# Reading a nanobody interface on a Listeria MerR family regulator

The target is a MerR family transcriptional regulator from Listeria, possibly just one domain of it: MKESEMDKVRKMNVAKIRQLQSEVIANIETNYDNLSRDERKELQNDLKFLEGIRDSKKGITAASKLLAFTVEEYKELAKSNSDKSIADELGVSRSTFADWKRKKNLVPWNNNVKGRNI

The starting binder is a nanobody: QVQLVESGGGLVQAGGSLRLSCAASRRSGSIQAMAWFRQAPGKEREFVAKINIWIDGTTYGDSVKGRFTISRDNAEYLVYLQMDSLKPEDTAVYYCAADKIKRLFPRESSFDYWGQGTQVTVSS

Predicted starting complex, target first:
């Protein structure tokens, strides 16, 4: 029952998710003094659910940017920027960016055990 | 306070149809979910159907899925339960319910306003 409704919300576009977030916030603010502790927790959980959806969609967007990012672009940016700075601009984690570099043969990361003979 | 009044119950032969209505006696701009429950003699109250106006969703209990349809009037103060292909096992008092606060995912336990019920009897 609840899972079917949750799936429907997961399929909504980002604009609708933002609208729902604003409505839940307004509901909490308008009714705060009339909500029990459990009711407040339920509404806060609604916000957490919506935030999780937005975070997931943000991750998909970052993956698309990384897919379009080229080795040539990296080499040019690396002349004057750290890998941290480049990853931040792309919206990806340092570990995700390091994995991308490994897949592009720029740095053999996961199989290069520096200082170990295994 | 919100008062809910059910109507449309009655006696019908198996295979027949009925349409239940639920009218809210006071307007609330915050009603975002309404539901139907039923209780047969000697049984626990059973969830039948829910309409979630906020996310435009409907949900049905397994025993009525495909046979019952919940809907609301454009005026948003009336909710209907269309009951088709009725069986003797559908015999019960049917209750309309609404939640007190606006929730994204109303649960069976979140409905605070209840009607007095309307009897539906399906003869074999």
């Amino acid at each position: 029952m609840k899972e079917s409704e949750m799936d429907k919300v997961r399929k909504m576009n980002v604009a609708k998710i933002r609208q729902l977030q604003s409505e839940v916030i307004a509901n909490i603010e308008t009714n705060y003094d009339n909500l029990s502790r459990d009711e407040r927790k339920e509404l806060q959980n609604d916000l957490k659910f919506l935030e999780g959806i937005r975070d997931s969609k943000k991750g998909i967007t970052a993956a698309s940017k990384l897919l379009a990012f080229t080795v040539e672009e990296y080499k040019e940016l690396a002349k004057s920027n750290s890998d941290k700075s480049i990853a931040d601009e792309l919206g990806v984690s340092r570990s995700t960016f390091a994995d991308w570099k490994r897949k592009k043969n720029l740095v053999p990361w996961n199989n290069n055990v520096k200082g170990r003979n295994i | 306070q919100v008062q809910l009044v059910e109507s449309g119950g009655g006696l019908v032969q198996a295979g027949g149809s009925l349409r239940l209505s639920c009218a809210a006696s006071r307007r609330s701009g915050s009603i975002q979910a309404m539901a139907w429950f039923r209780q047969a003699p000697g049984k626990e109250r059973e969830f039948v159907a829910k309409i979630n106006i906020w996310i435009d969703g409907t949900t049905y209990g397994d025993s009525v899925k495909g046979r019952f349809t919940i809907s609301r009037d454009n005026a948003e103060y009336l909710v209907y339960l269309q009951m088709d292909s009725l069986k003797p096992e559908d015999t019960a008092v049917y209750y309309c319910a609404a939640d007190k606060i606006k929730r994204l995912f109303p649960r069976e336990s979140s409905f605070d306003y209840w009607g007095q019920g309307t009897q539906v009897t399906v003869s074999s």

The site is mostly helical. It mixes hydrophobic target residues (M6, V9, L20, V24, F49, L50) with acidic ones (E5, E23, E39, E42, D46), and the nanobody first meets it mainly through its CDR2 and CDR3 loops. Residues are numbered sequentially along each chain, without an antibody scheme.

All structures and binding effects here are computed, and none is measured. Each mutant is built on the running best and compared with it.

## CDR2 and CDR3

What does N52→D/E108→F do, when N52 in CDR2 hydrogen-bonds to target E5 and E108 in CDR3 rests against target M1? The pair is predicted to diminish binding sharply, and the model cannot place the mutant with confidence. Aspartate would bring a negative charge up to a glutamate, a plausible source of trouble, but its effect cannot be separated from that of the bulky phenylalanine.

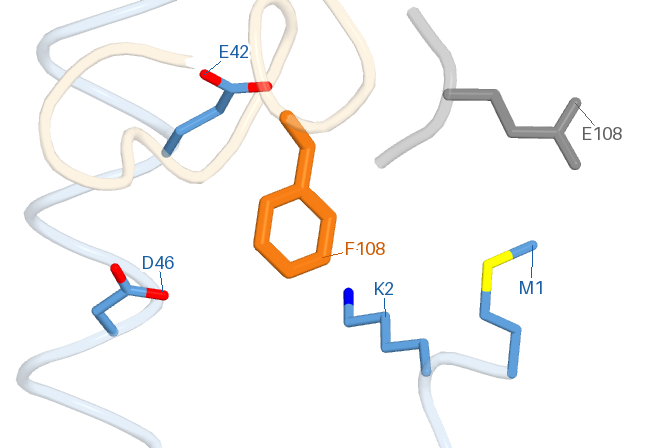
E108→F laid onto the earlier pose near target M1, K2, E42 and D46, with the old side chain gray, the new one orange and target residues blue. Dashes in these pictures mark polar contacts in a single prediction; the text counts only contacts that most of the models share.

G57 in CDR2 only grazes target K8, so what comes of giving it a side chain with G57→L? Predicted binding stays about level. The leucine lies against target S4, E5 and K8, and binder I55 gains a backbone hydrogen bond to K8. Covering these polar residues may simply be worth little. The starting design remains the running best.

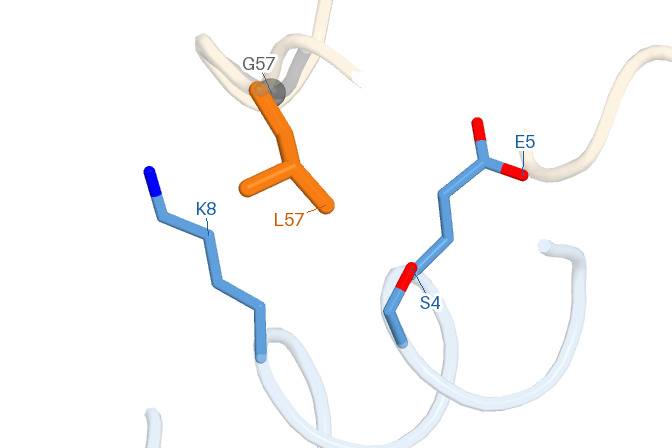
G57→L with target S4, E5 and K8.

K102 in CDR3 leans on target N27 and hydrogen-bonds to it through the backbone. How does K102→F fare? It is predicted to boost binding and becomes the running best. The ring still packs on N27, while binder I101 now supplies the backbone bond. Elsewhere, binder N52 packs on target E5, F47 leaves target M1, and W54 loses its bond to target E23 and its contact with V24. A rigid ring may seat the loop better than a flexible lysine, though these mixed changes do not establish why.

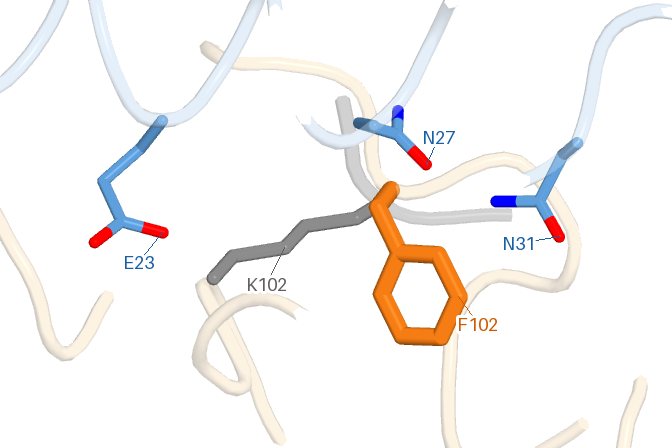
K102→F with target E23, N27 and N31.

## CDR1 and the rim of the site

Does Q32→K matter, given that Q32 in CDR1 has no steady contact with the target? The edit is predicted to diminish binding. The lysine finds no lasting partner either, while binder N52 hydrogen-bonds to target E5 and W54 regains target V24. The contacts do not explain the loss.

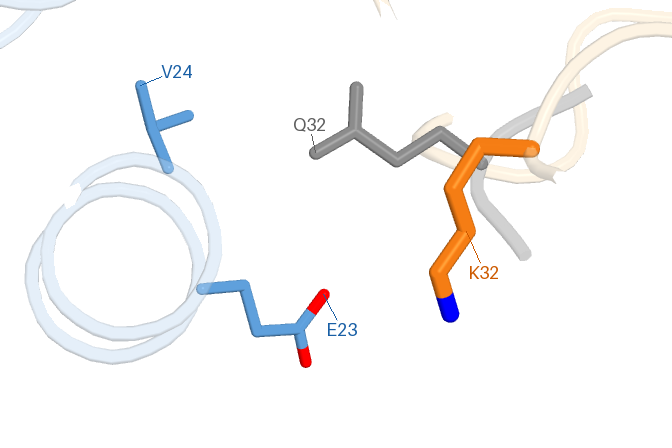
Q32→K with target E23 and V24.

S28, also in CDR1, likewise has no steady partner at this stage. What happens with the much larger side chain of S28→Y? Binding is predicted to be essentially unchanged. The tyrosine reaches target T30 and binder I101 picks up target L43, but these additions appear to contribute little, and the edit is not kept.

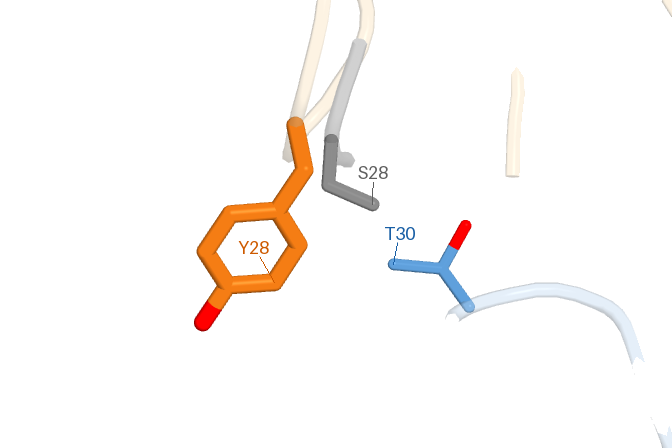
S28→Y with target T30.

With F102 in place, G57 brushes target E5 and K8, while S110 in CDR3 has no regular contact. What is the effect of G57→L/S110→D? Together they are predicted to boost binding, and both enter the running best. L57 packs on target E5 and K8, and D110 stays clear. Binder I55 gains a backbone bond to K8, N52 trades packing on E5 for a hydrogen bond, and W54 swaps target L20 for V24. The leucine was neutral earlier, so the gain could come from D110, from the pairing, or from leucine behaving differently alongside F102.

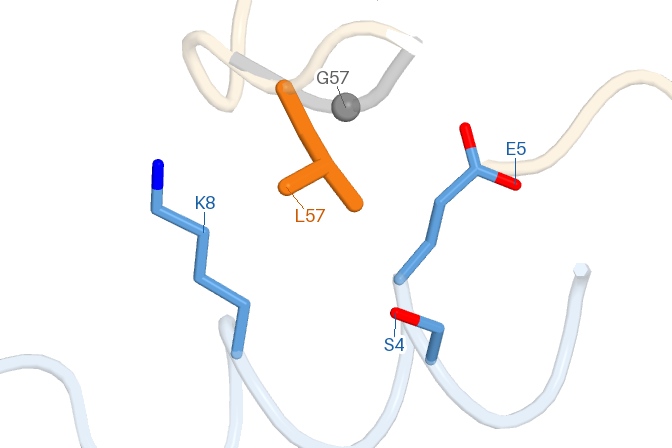
G57→L with target S4, E5 and K8.

## Around target E23 and the base of CDR3

In the running best, S30 in CDR1 hydrogen-bonds to target E23, and W54 in CDR2 lies over target E23 and V24. Where does S30→D/W54→A lead? It is predicted to diminish binding greatly. The pose shifts, D30 has no stable contact, and A54 merely skims target K16 and E23. The bonds from binder R26 to target N27 and from binder N52 to target E5 disappear. Either losing the ring or placing an acid near E23 could be responsible.

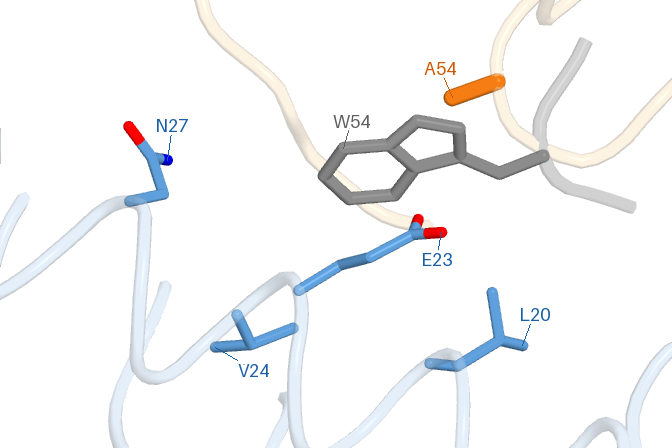
W54→A, from the double mutant, with target L20, E23, V24 and N27.

What about W54→A alone, which takes the ring off target E23 and V24 but leaves S30 in place? This too is predicted to diminish binding greatly. Alanine hardly reaches E23, and binder R26, S30 and N52 all lose their hydrogen bonds to the target. Binder F102 moves onto V24 and R103 gains a salt bridge to target E39, without making up the difference. The broad indole probably both covers the helix and holds neighbouring residues in position.

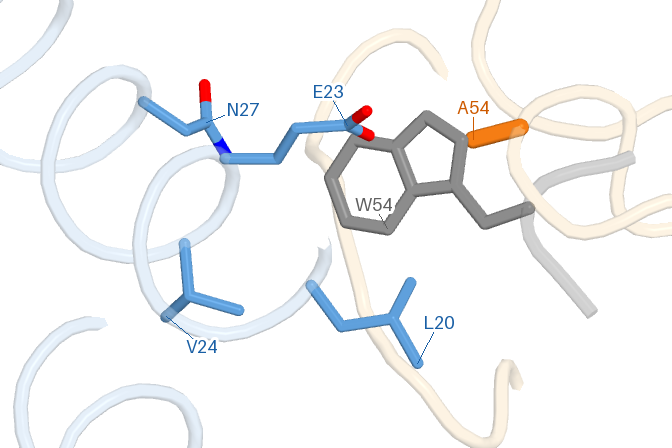
W54→A with target L20, E23, V24 and N27.

K100 lies near the start of CDR3 and makes no steady target contact. How does the design respond to K100→T? Predicted binding falls steeply, and no reliable pose emerges. There is no lost side-chain contact to blame. The short, branched threonine may alter the loop's shape, or the positive charge may matter near an acidic site.

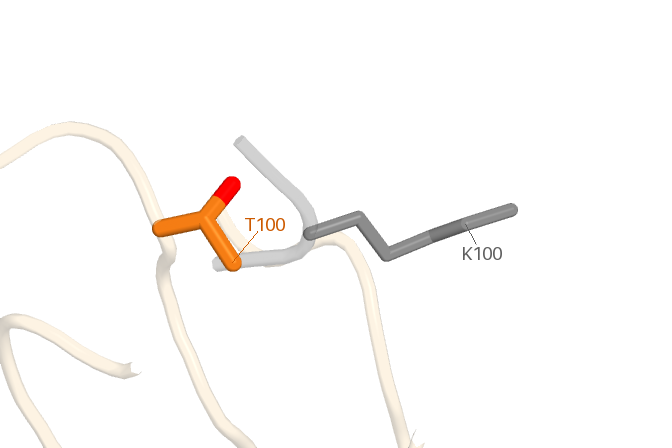
K100→T laid onto the earlier pose, with no target residue close enough to draw.

Neither Q32 in CDR1 nor D99 at the base of CDR3 holds on to the target, so what follows from Q32→K/D99→L? The mutant is predicted to diminish binding by a wide margin. K32 just brushes target E23, and L99 has no steady partner. Binder W54 gains contacts with target L20 and E23, but the CDR1 bonds from R26 to target N27 and from S30 to E23 are lost. This suggests that the loops rearrange, though either edit could be the cause.

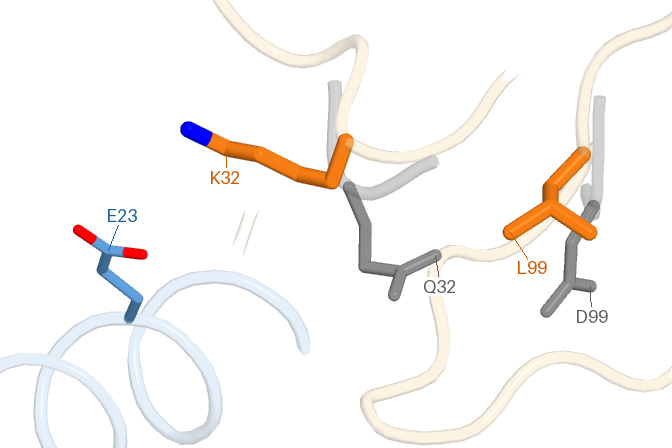
Q32→K/D99→L with target E23.

## The CDR2 tip and the neighbouring loops

I55 in CDR2 nestles among target E5, V9, M12 and L20, with a backbone bond to K8. What does I55→E make of this setting? It is predicted to diminish binding severely, leaving no trustworthy pose. A carboxylate would be costly to bury among these mostly hydrophobic residues, and target E5 would probably repel it.

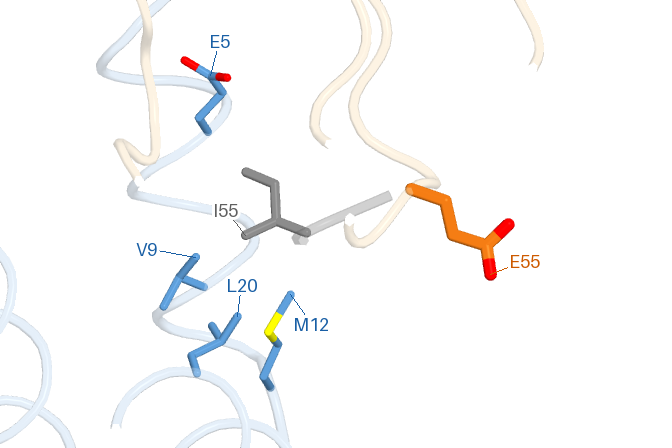
I55→E laid onto the earlier pose, with target E5, V9, M12 and L20.

What does D99→L do by itself, at a position with no steady hold on the target? It is predicted to diminish binding heavily. Leucine also stays out of contact, yet binder R26 and I101 lose their bonds to target N27, and S30 loses its bond to target E23. Since the damage appears elsewhere, D99 may support the loops from within the nanobody.

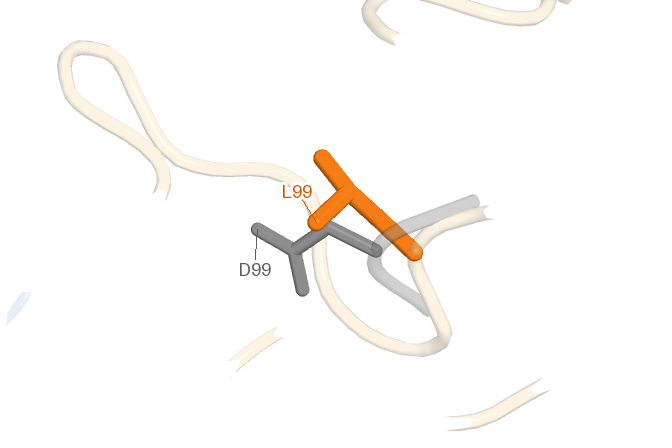
D99→L, with no target residue close enough to draw.

In CDR1, G29 has no stable partner, while S30 bonds to target E23. How does G29→S/S30→D turn out? The pair is predicted to diminish binding strongly. Neither new residue holds the target, binder R26 lets go of target N27, and I55 leaves target L20. Replacing a hydroxyl donor with an acid would disfavor the approach to E23, but losing glycine's backbone freedom may also count.

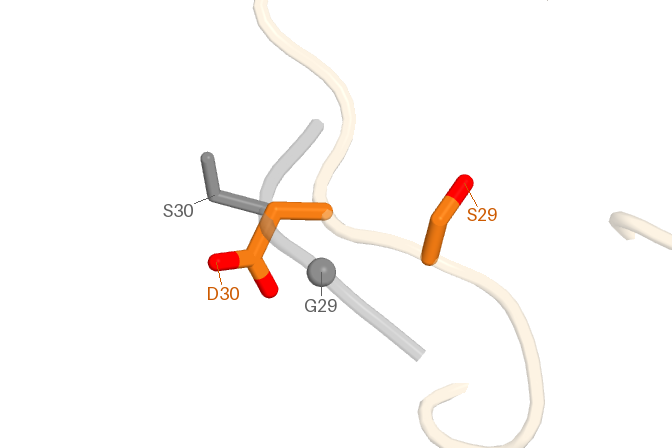
G29→S/S30→D, with the old binder laid onto the new pose and no target residue close enough to draw.

L57 in CDR2 rests on target E5 and K8. What changes when L57→V shortens it? Predicted binding is much the same. Valine covers the same two residues, although binder F102 loses a backbone bond to target N27. The position seems to accept either aliphatic side chain, and the running best keeps leucine.

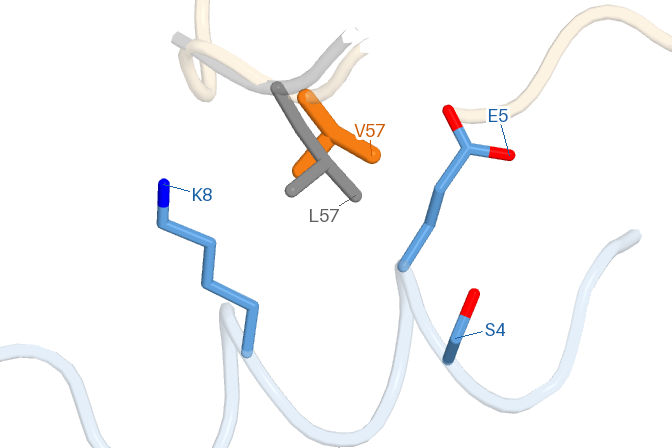
L57→V with target S4, E5 and K8.

## CDR3 and the loops beside it

G29 in CDR1 and K100 in CDR3 both lack steady target contacts. What results from G29→S/K100→T? The combination is predicted to diminish binding drastically, with no dependable placement on the target. K100→T did the same alone, so the serine offers no evident rescue, and its own effect remains unknown.

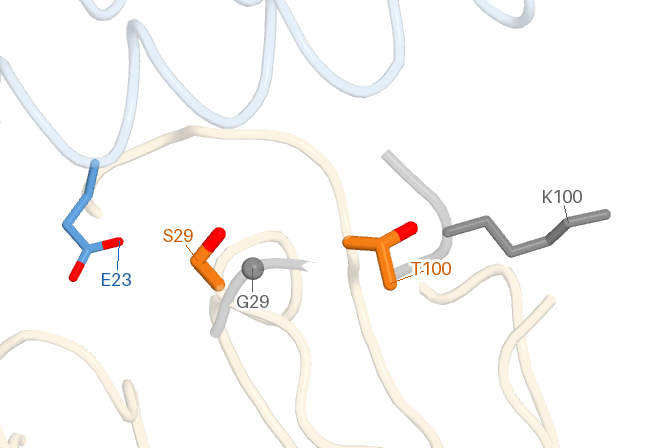
G29→S/K100→T laid onto the earlier pose, with target E23.

And S30→D/D99→L, which replaces the serine bonded to target E23 along with an aspartate that stays off the target? This mutant is predicted to diminish binding substantially. Neither new side chain engages the target. Binder R26 and I101 lose their bonds to target N27, and I101 leaves target E39, while L104 gains target L20. The pattern resembles D99→L alone, so it says little about D30.

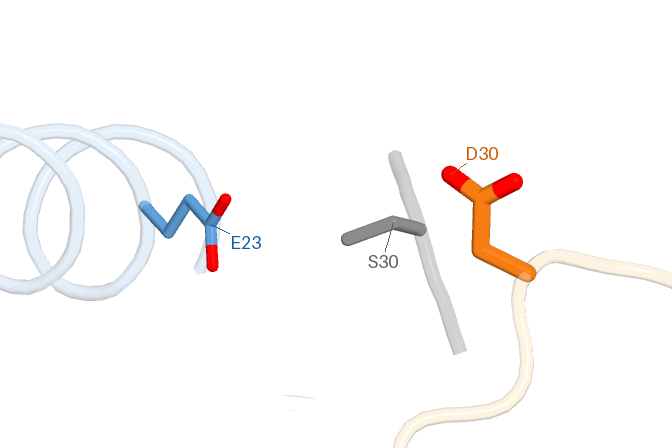
S30→D, from the double mutant, with target E23.

F105 in CDR3 is surrounded by target K2, E5, M6, V9 and F49. What difference does the single hydroxyl of F105→Y make? It is predicted to diminish binding sharply, and the model settles on no confident arrangement. The pocket is probably too snug or too hydrophobic at the ring's tip, where a hydroxyl would need both room and a bonding partner.

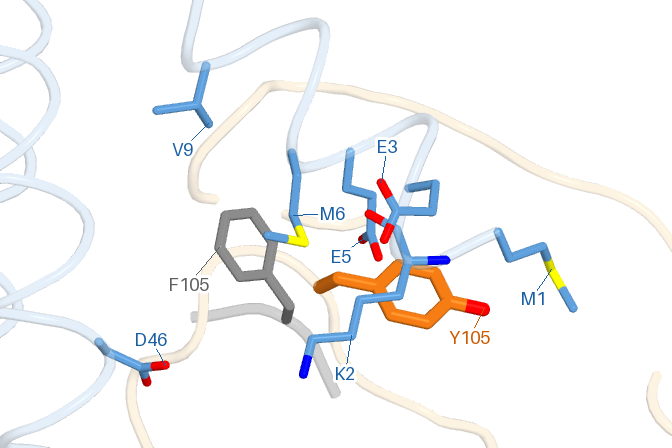
F105→Y laid onto the earlier pose, with target M1, K2, E3, E5, M6, V9 and D46.

How does Q32→K/W54→A behave, joining an edit at uncontacted Q32 with removal of the ring from target E23 and V24? It is predicted to diminish binding greatly. The pose shifts, K32 only grazes E23, and A54 skims target K16, Q19 and E23. Binder F102 moves onto E23 and V24, but R26, S30 and N52 lose their hydrogen bonds. As with W54→A alone, the missing ring is a likely cause.

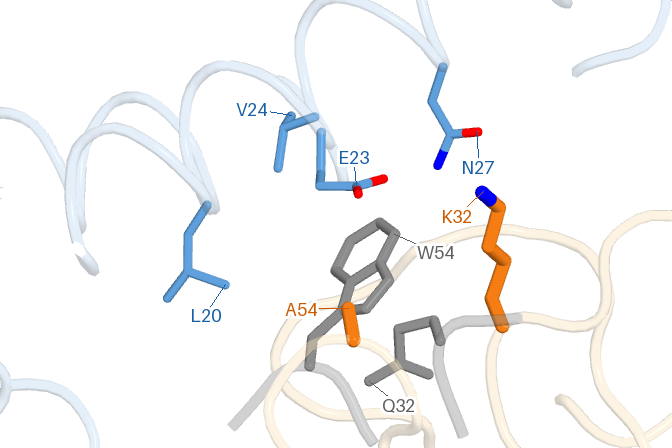
Q32→K/W54→A with target L20, E23, V24 and N27.

## What this target wants from a binder

The best design overall carries G57→L/K102→F/S110→D and is predicted to bind far better than the start, with a moderately confident interface: QVQLVESGGGLVQAGGSLRLSCAASRRSGSIQAMAWFRQAPGKEREFVAKINIWIDLTTYGDSVKGRFTISRDNAEYLVYLQMDSLKPEDTAVYYCAADKIFRLFPRESDFDYWGQGTQVTVSS

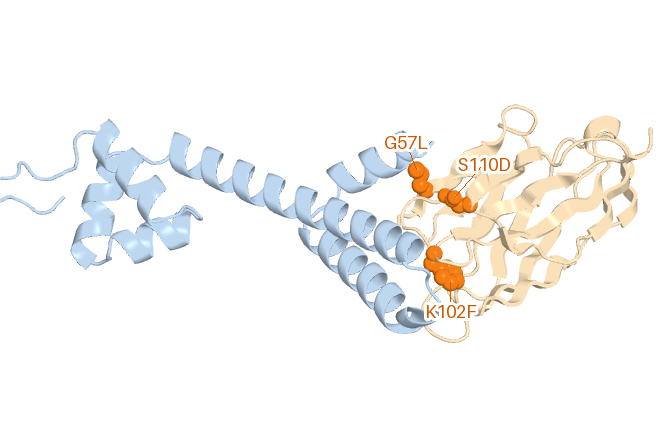
The whole final complex, with the target pale blue, the binder pale orange and the side chains that differ from the start as orange spheres.

The predictions favor hydrophobic anchors at three binder positions: a large aromatic at 54 over target E23 and V24, an aliphatic side chain at 55 against target V9, M12 and L20, and phenylalanine at 105 among target M6, V9 and F49. At 102, near target N27, they prefer phenylalanine to lysine. Position 57 takes leucine or valine, while D110 is supported only in company with L57.

Around these anchors, the modelled interface uses donors and positive charges. Binder K50 and N52 meet target E5, S30 meets E23, R26 meets N27, and R103 meets E42. Binder I101 adds packing on target L35 and E39, and L104 on D46 and L50. Most of these binder positions were never varied, and none alone, so their needs are less certain.

The predictions argue against alanine at 54, an acid at 55, tyrosine at 105 and lysine at 32. Acids at 30 and 52 also look unfavorable, though they appear only in double mutants. Finally, the predictions favor keeping D99 and K100, which seem to matter even without a steady contact with the target.